Engineer: The target is a peptidase A2 domain-containing protein from Ferroplasma: MGIITEIIEIVRTNASKKVEALIDTGAEGNYISERSSKEFERIGISGLRETYVSVAGSREKELKFAFIFKEVKMLNAMLSEPEFIILDGIDYDAIIGVEVLQIMGLSIDMRADRLK

The starting nanobody is: DVQLVESGGGLVQAGGSLRLSCAASGFHWTVFGNYWGRQAPGKGREWVSGIQTSSGSAAYASSVKGRFTISRDNAKNTLYLQMNNLKPEDTALYYCVKMNGYWIEGVWHNHESPYWGQGTQVTVSS

Here is the predicted structure of the unmutated complex.
Amino acid sequence: MGIITEIIEIVRTNASKKVEALIDTGAEGNYISERSSKEFERIGISGLRETYVSVAGSREKELKFAFIFKEVKMLNAMLSEPEFIILDGIDYDAIIGVEVLQIMGLSIDMRADRLK
Amino acid sequence: DVQLVESGGGLVQAGGSLRLSCAASGFHWTVFGNYWGRQAPGKGREWVSGIQTSSGSAAYASSVKGRFTISRDNAKNTLYLQMNNLKPEDTALYYCVKMNGYWIEGVWHNHESPYWGQGTQVTVSS
């Protein structure tokens, strides 16, 4: 299975930033790299909240923080106030999970390694 | 079995508003995406807006952002589309879709054939 990435644009009234996001159907929610998190704060977040994520190989959930951005653009769609959980150790700027694919009615084109 | 019934369409002047509803029944909960699509005469299907039932996260096509608002009432199992500042190019058959899928080994798999409603006609005159 090939790796699928998309350019997404994190948008606020007076600023935006394009980042490369991994499309990960094994993740329900979205994630953003901790290494880039200060730049995203400069773009301007709509909010910050606590959330819980599953710890790999455990029934325990770990407390994490999430940014709520004003808008995120992907594939001619505008995501309104999407939540991105801050995560260390990811190789991409962000991860887009299955929730976004579900609400956009998207599937993975395995032959082209792209969303369709 | 799942049934989707759209309503609230009609004839409206440009600049007007309509609120569409999609009532679902026979629904068995898995992780679903819910969205509205539309099809203008002689054109292909166009995705309009989607919302996650659990989180309320929403997305909009750039052509409708700022004019349309998707929402849901989970207790009534009903999806809504508030359409404001309607334009003649919004004329289409509007239909709702509920994605059917399941988790296999931690990976989400969309059902091959999502559920579709019959649609409700929206006609915007200039």
């Amino acid at each position: 299975m090939g790796i699928i990435t998309e350019i997404i644009e994190i948008v606020r009234t007076n600023a935006s930033k394009k980042v490369e996001a991994l499309i990960d159907t094994g993740a329900e929610g979205n994630y953003i790299s901790e290494r880039s998190s200060k730049e995203f704060e400069r773009i301007g977040i709509s909010g910050l909240r606590e959330t819980y994520v599953s710890v790999a190989g455990s029934r325990e959930k770990e407390l994490k923080f999430a940014f709520i951005f004003k808008e995120v653009k992907m594939l001619n769609a505008m995501l309104s106030e999407p939540e991105f959980i801050i995560l260390d150790g990811i190789d991409y700027d962000a991860i887009i999970g299955v929730e976004v694919l579900q609400i956009m009615g998207l599937s993975i084109d395995m032959r082209a390694d792209r969303l369709k | 079995d799942v049934q989707l019934v759209e309503s609230g369409g009609g004839l409206v002047q440009a600049g007007g508003s309509l609120r569409l509803s999609c009532a679902a029944s026979g629904f068995h909960w898995t992780v679903f995406g819910n969205y509205w699509g539309r099809q203008a005469p002689g054109k292909g299907r166009e995705w309009v807006s989607g919302i996650q039932t659990s989180s309320g996260s929403a997305a909009y096509a750039s052509s409708v952002k700022g004019r349309f608002t998707i929402s849901r009432d989970n207790a009534k199992n009903t999806l809504y589309l508030q359409m404001n500042n309607l334009k003649p190019e919004d004329t289409a058959l509007y239909y709702c879709v509920k994605m059917n899928g399941y988790w296999i080994e931690g990976v989400w798999h969309n059902h091959e054939s999502p559920y579709w409603g019959q649609g409700t006609q929206v006609t915007v005159s200039s």

How does it sit?

Analyst: The structures and outcomes here are computed predictions about the interface, not measurements. Numbering runs sequentially along each chain. Binder A58, Y60 and S62 form backbone hydrogen bonds with target S80, M78 and N76. Binder W47, Q52 and W108 lie against the target's helix, V98 to M104, while binder K65 makes a salt bridge with target E71.

Engineer: The first round changes I to L at position 51, Q to Y at 52 and W to E at 108. Keep or toss?

Analyst: Toss; predicted binding is far worse. Binder I51 only grazes the target, but Q52 rests on target E99 and I103, and W108 on V98 and Q102. The variant has no reliable pose, and no single substitution can be blamed.

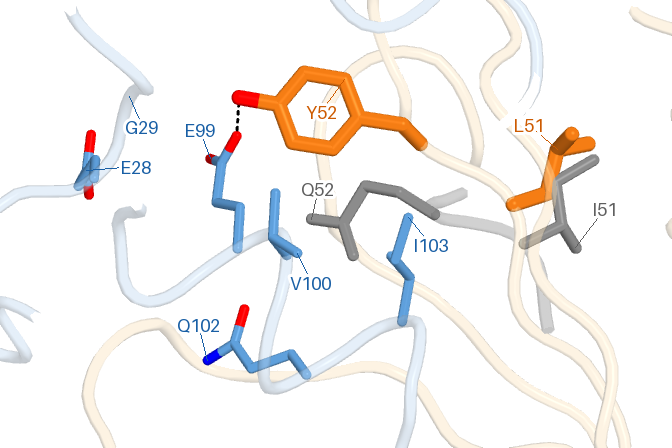
Substitutions at binder 51 and 52 near target E99 and I103, with old side chains gray, new ones orange and target residues blue. The close-ups each come from a single predicted structure, whose polar contacts are dashed; the text counts only contacts that most of the models share.

Engineer: Does S to P at position 57 with A to P at 58, in CDR2, outperform the start?

Analyst: No, it is predicted to underperform badly, with no dependable pose. Proline lacks an amide hydrogen and restricts the backbone, so it may disrupt binder 58's hydrogen bonding with target S80.

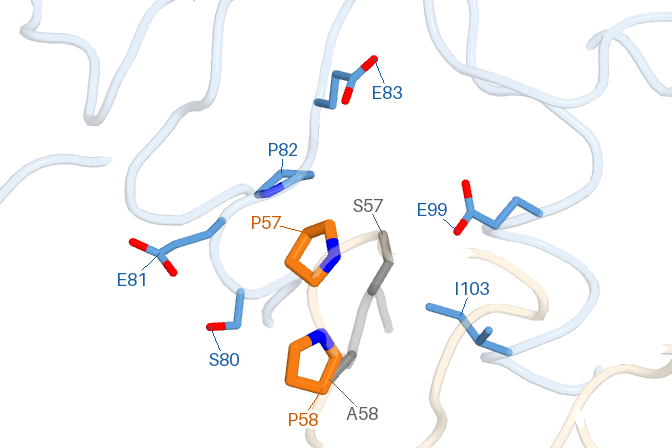
Prolines at binder 57 and 58, overlaid on the earlier pose near target S80 and P82.

Engineer: Does G to V at position 33, in CDR1, strengthen or weaken the complex?

Analyst: It weakens the modelled complex greatly. Binder G33 only brushes target Q102 and I103, and with valine the placement becomes uncertain. Those light contacts don't explain the loss.

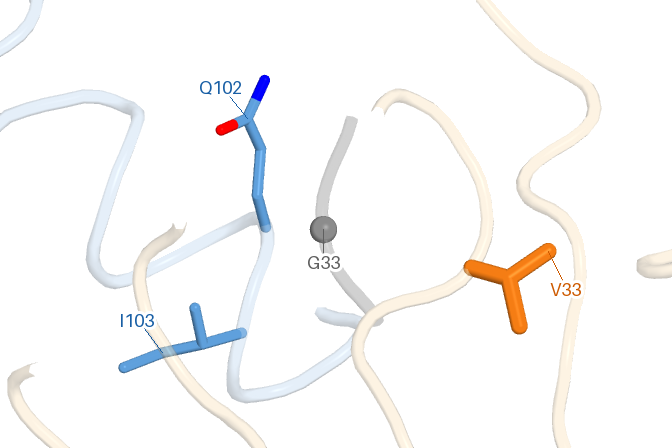
Valine at binder 33, overlaid on the earlier pose beside target Q102 and I103.

Engineer: What do F to Y at position 32 and N to H at 34 do to affinity?

Analyst: They reduce predicted affinity. The original CDR1 residues skim target Q102 and I103 respectively, and the variant has no trustworthy pose to show why.

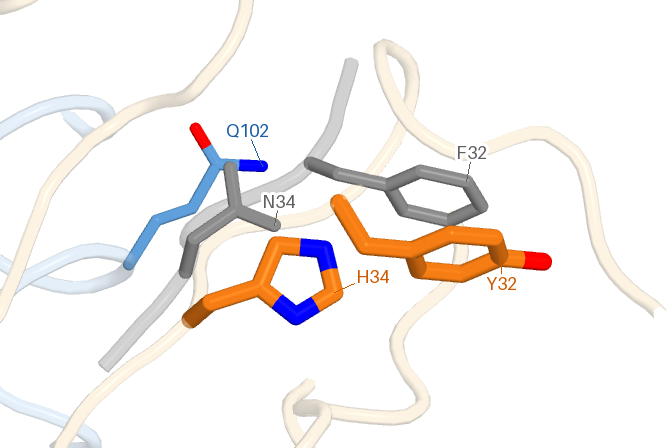
Tyrosine and histidine at binder 32 and 34, with target Q102.

Engineer: Would N to F at position 110, in CDR3, be preferred?

Analyst: No, the start is predicted to bind far better. Binder N110 hydrogen-bonds to the backbone of target L106. A phenyl ring cannot, which may be why no clear pose emerges.

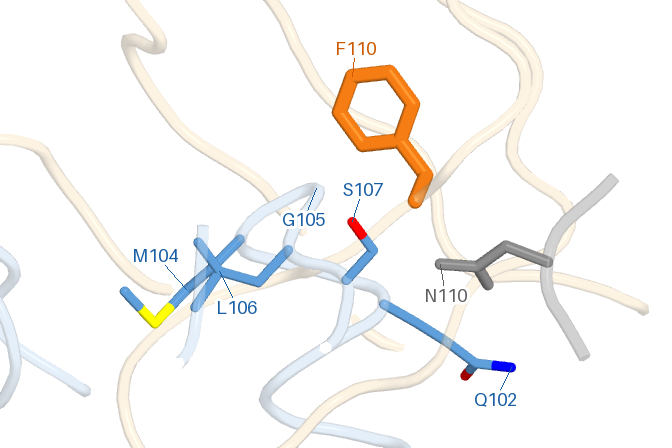
Phenylalanine at binder 110, overlaid on the earlier pose near target G105 and L106.

Engineer: With N to M at position 34, A to K at 58 and W to A at 108, does it bind less well?

Analyst: No, it is predicted to bind better and becomes the best design so far. Binder M34 still grazes target I103, K58 keeps the backbone bond to S80, and A108 gives up tryptophan's packing on V98 and Q102. That packing seems dispensable here, but the contacts don't explain the gain.

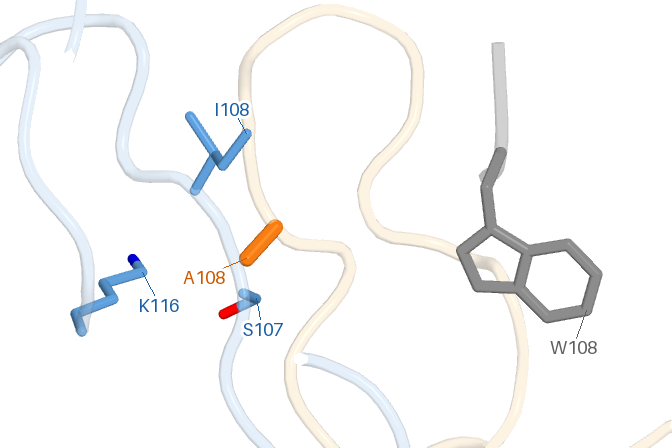
Alanine at binder 108 near target S107, I108 and K116, with the old binder overlaid on the new pose.

Engineer: From that design, G to T at position 33, G to N at 50 and G to V at 106: keep or toss?

Analyst: Toss; computed binding worsens sharply, with no settled pose. These glycines, one per CDR, lightly touch target Q102, I103 and R111 respectively. Side chains might crowd the interface or strain a loop.

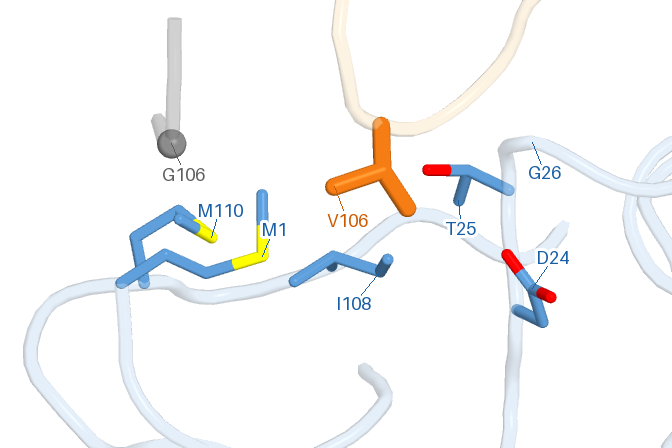
Valine at binder 106, overlaid on the earlier pose near target T25 and M110.

Engineer: Does A to P at position 59 outperform the best design so far?

Analyst: No, it is predicted to fall far short. Binder A59 nestles against target L79 and I103, between two residues that hydrogen-bond to the target's strand. Proline probably distorts that pairing, and no convincing pose remains.

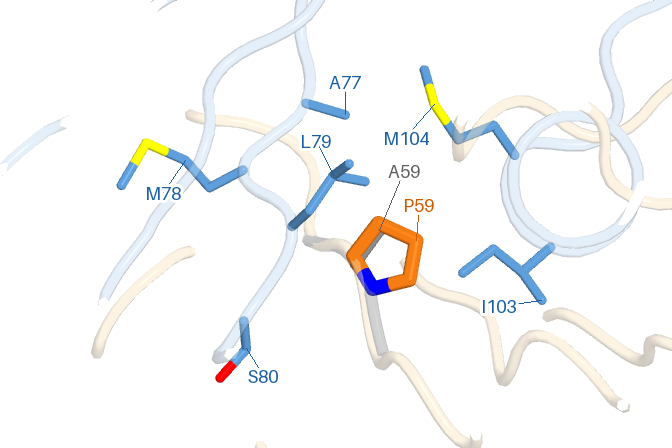
Proline at binder 59, overlaid on the earlier pose near target L79 and I103.

Engineer: Do K to A at position 58, M to D at 99 and A to P at 108 strengthen or weaken the complex?

Analyst: They weaken it severely in the prediction, leaving the pose unresolved. Alanine at binder 58 already supports the S80 bond in the starting design, so the others are likelier causes. Aspartate puts a charge where binder M99 meets target Q102 and G105, and proline may constrain CDR3.

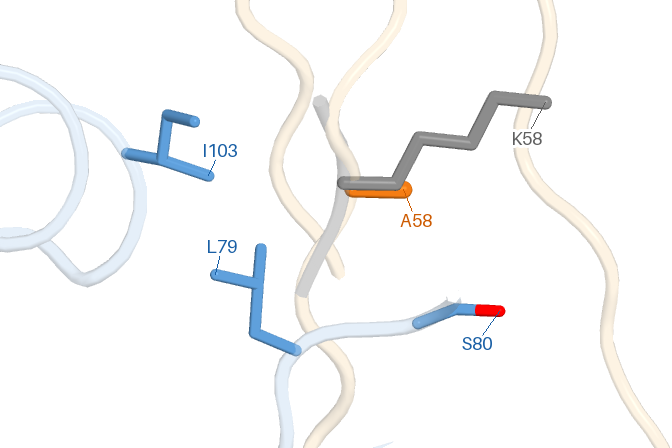
Alanine at binder 58, with target L79, S80 and I103.

Engineer: What does H to L at position 109 do to affinity?

Analyst: It raises predicted affinity, so it carries forward. Neither side chain holds a steady target contact, and the only new feature is binder E105 approaching the like-charged target D109. The contacts leave this gain unexplained.

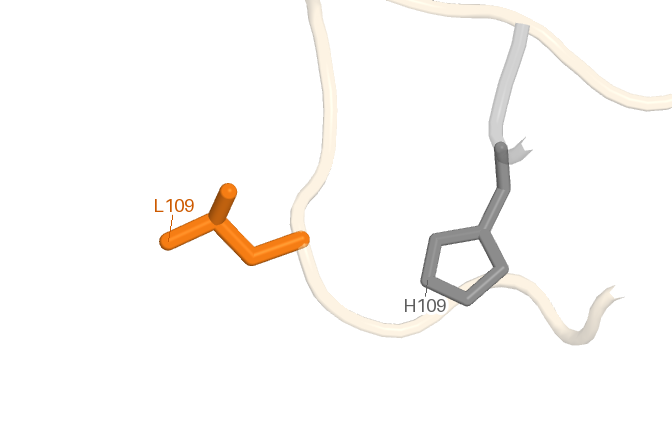
Leucine at binder 109, with the old binder overlaid on the new pose and no target residue close enough to draw.

Engineer: Would W to L at position 103, E to L at 105 and G to N at 106 be preferred?

Analyst: No, the best design so far is predicted to bind better. Binder W103 and E105 make backbone bonds with target I108, and E105 adds another to M110 and a salt bridge to K116. All disappear, and binder N106 merely brushes target M110. Losing that CDR3 grip probably outweighs relieving the repulsion from target D109.

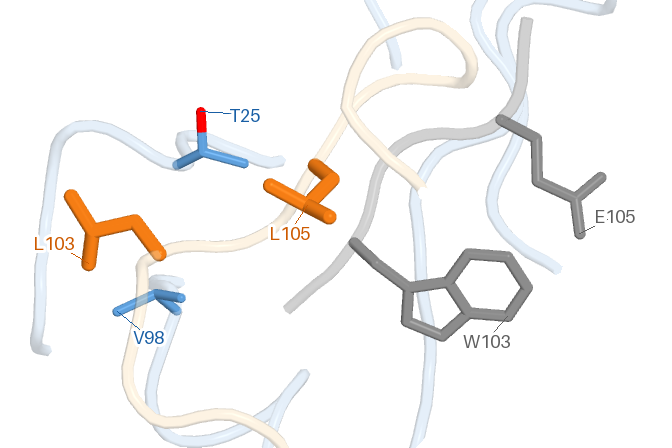
Leucines at binder 103 and 105, with target T25 and V98 and the old binder overlaid on the new pose.

Engineer: Does G to V at position 33 with S to L at 57 bind less well?

Analyst: No, about as well by prediction, so neither is adopted. Binder V33 presses on target Q102 and I103, so valine can fit in this background, and L57 covers P82, E99 and I103. Meanwhile binder M99 loses target G105, and W103 loses S107 and I108, perhaps cancelling the gains.

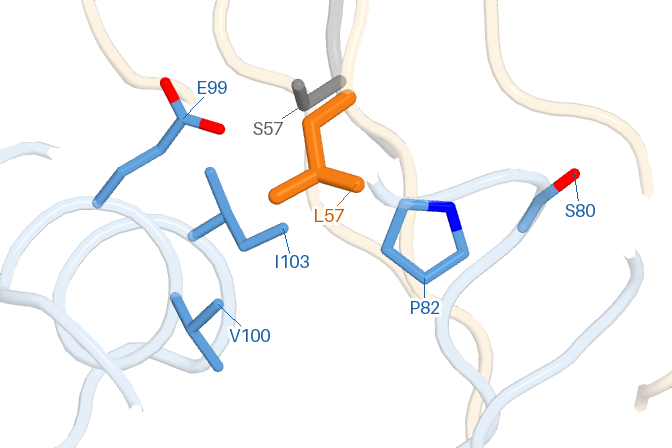
Leucine at binder 57, with target P82, E99 and I103.

Engineer: S to L at position 57 with V to G at 107: keep or toss?

Analyst: Keep both; predicted binding improves. Where serine only skims the target, binder L57 again covers P82, E99 and I103, a largely nonpolar patch suited to leucine. CDR3 rearranges: position 107 releases target M110, W103 releases S107 and I108, Y102 moves from T25 to Q102, and L109 reaches I108. Neither substitution is tested alone, so they share the credit.

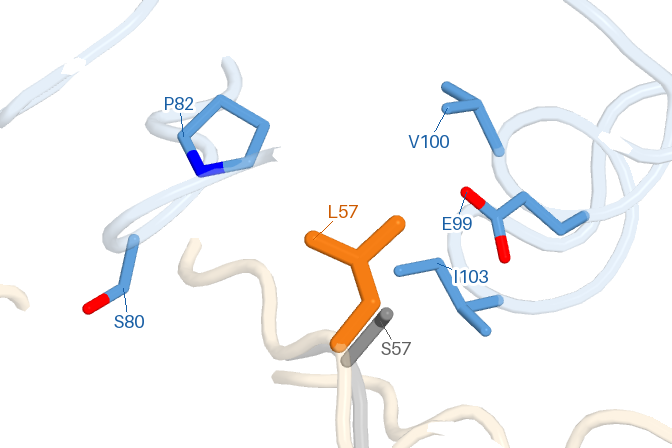
Leucine at binder 57, with target S80, P82, E99 and I103.

Engineer: Does L to V at position 109 outperform that design?

Analyst: No, predicted performance is on par, and leucine stays. The shorter valine loses target T25 and I108, while binder Y102 returns from target Q102 to T25. Leucine's packing looks replaceable.

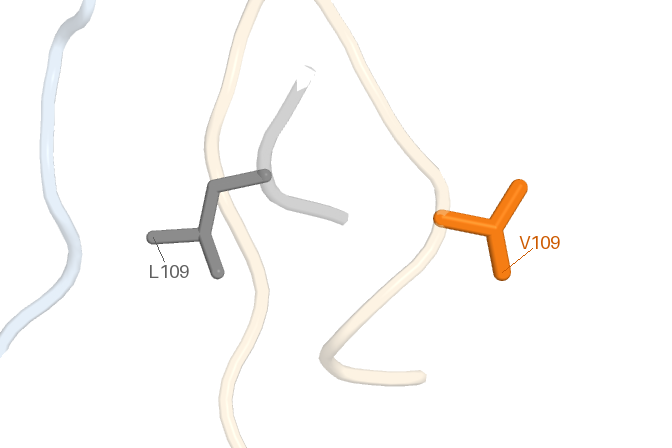
Valine at binder 109, with the old binder overlaid on the new pose and no target residue close enough to draw.

Engineer: Do G to Q at position 33, G to F at 107 and L to W at 109 strengthen or weaken the complex?

Analyst: They weaken the computed complex greatly. Binder G33 by now has a backbone bond to target Q102, and glutamine also bonds there. But F107 finds no steady partner, W109 trades target T25 and I108 for glancing contact with L106 and S107, and binder A59 loses target L79. The added bulk may unseat the binder.

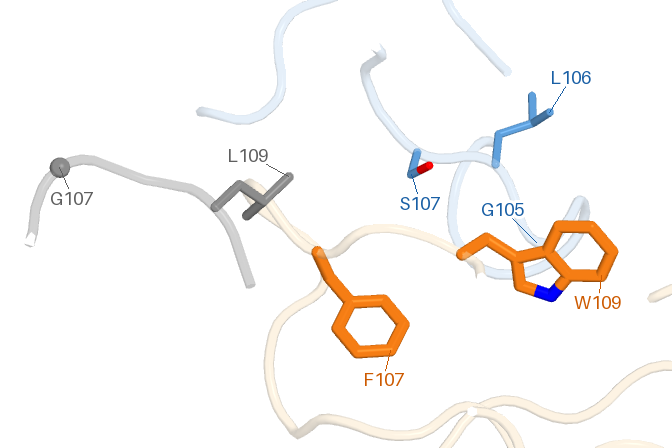
Phenylalanine and tryptophan at binder 107 and 109 near target L106 and S107, with the old binder overlaid on the new pose.

Engineer: What do G to E at position 33 and L to G at 109 do to affinity?

Analyst: They sharply reduce predicted affinity. Binder E33 lands near the like-charged target E99, and G109 loses its packing. The pose shifts: binder Q52 loses its bond to target Q102, and S55 and L57 leave E99, though S54 bonds there instead. Repulsion is a plausible cause, but it isn't isolated.

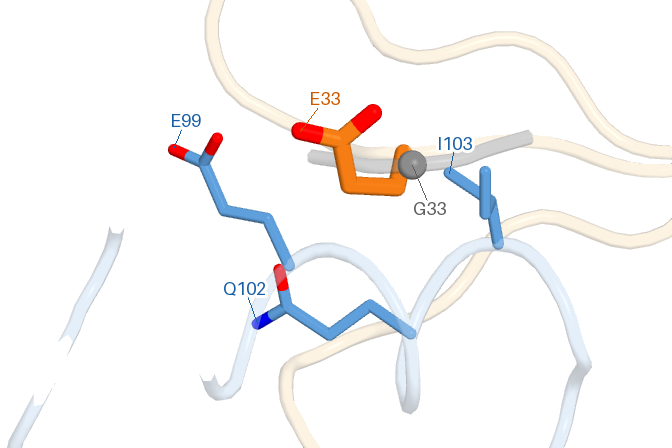
Glutamate at binder 33, with target E99, Q102 and I103.

Engineer: Which design is best overall?

Analyst: The one from round thirteen: DVQLVESGGGLVQAGGSLRLSCAASGFHWTVFGMYWGRQAPGKGREWVSGIQTSSGLKAYASSVKGRFTISRDNAKNTLYLQMNNLKPEDTALYYCVKMNGYWIEGGALNHESPYWGQGTQVTVSS

It carries M34, L57, K58, G107, A108 and L109. Its modelled interface is confident, and it is predicted to bind far better than the start.

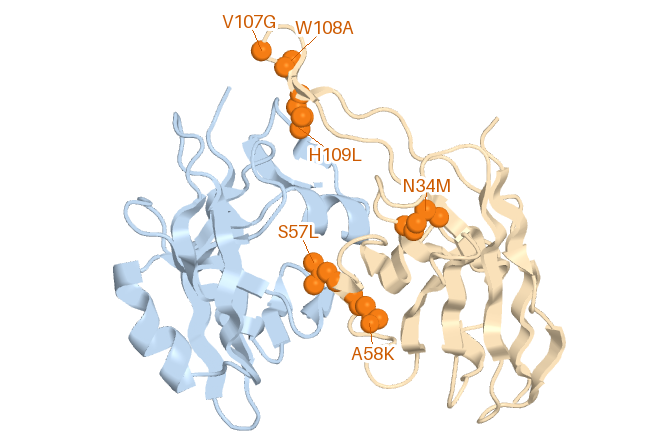
The final complex, target pale blue and binder pale orange, with side chains that differ from the start as orange spheres.

Engineer: What does this target want from a binder?

Analyst: The predictions favor backbone pairing from binder 58, 60 and 62 to target S80, M78 and N76, with K65 opposite target E71. They favor nonpolar side chains around target I103, supplied by binder W47, L57 and A59, and neutral hydrogen-bonding ones, Q52 and S55, facing target Q102 and E99. In CDR3, M99 and the aromatic Y102 cover the target's helix and the loop after it, while small residues suffice at 107 and 108, and leucine or valine at 109.

They disfavor proline at binder 57 to 59 and phenylalanine at 110. On evidence from combined substitutions, they also disfavor acids at 33 and 99 and bulky aromatics at 107 and 109. Glycine remains the safest choice at 33.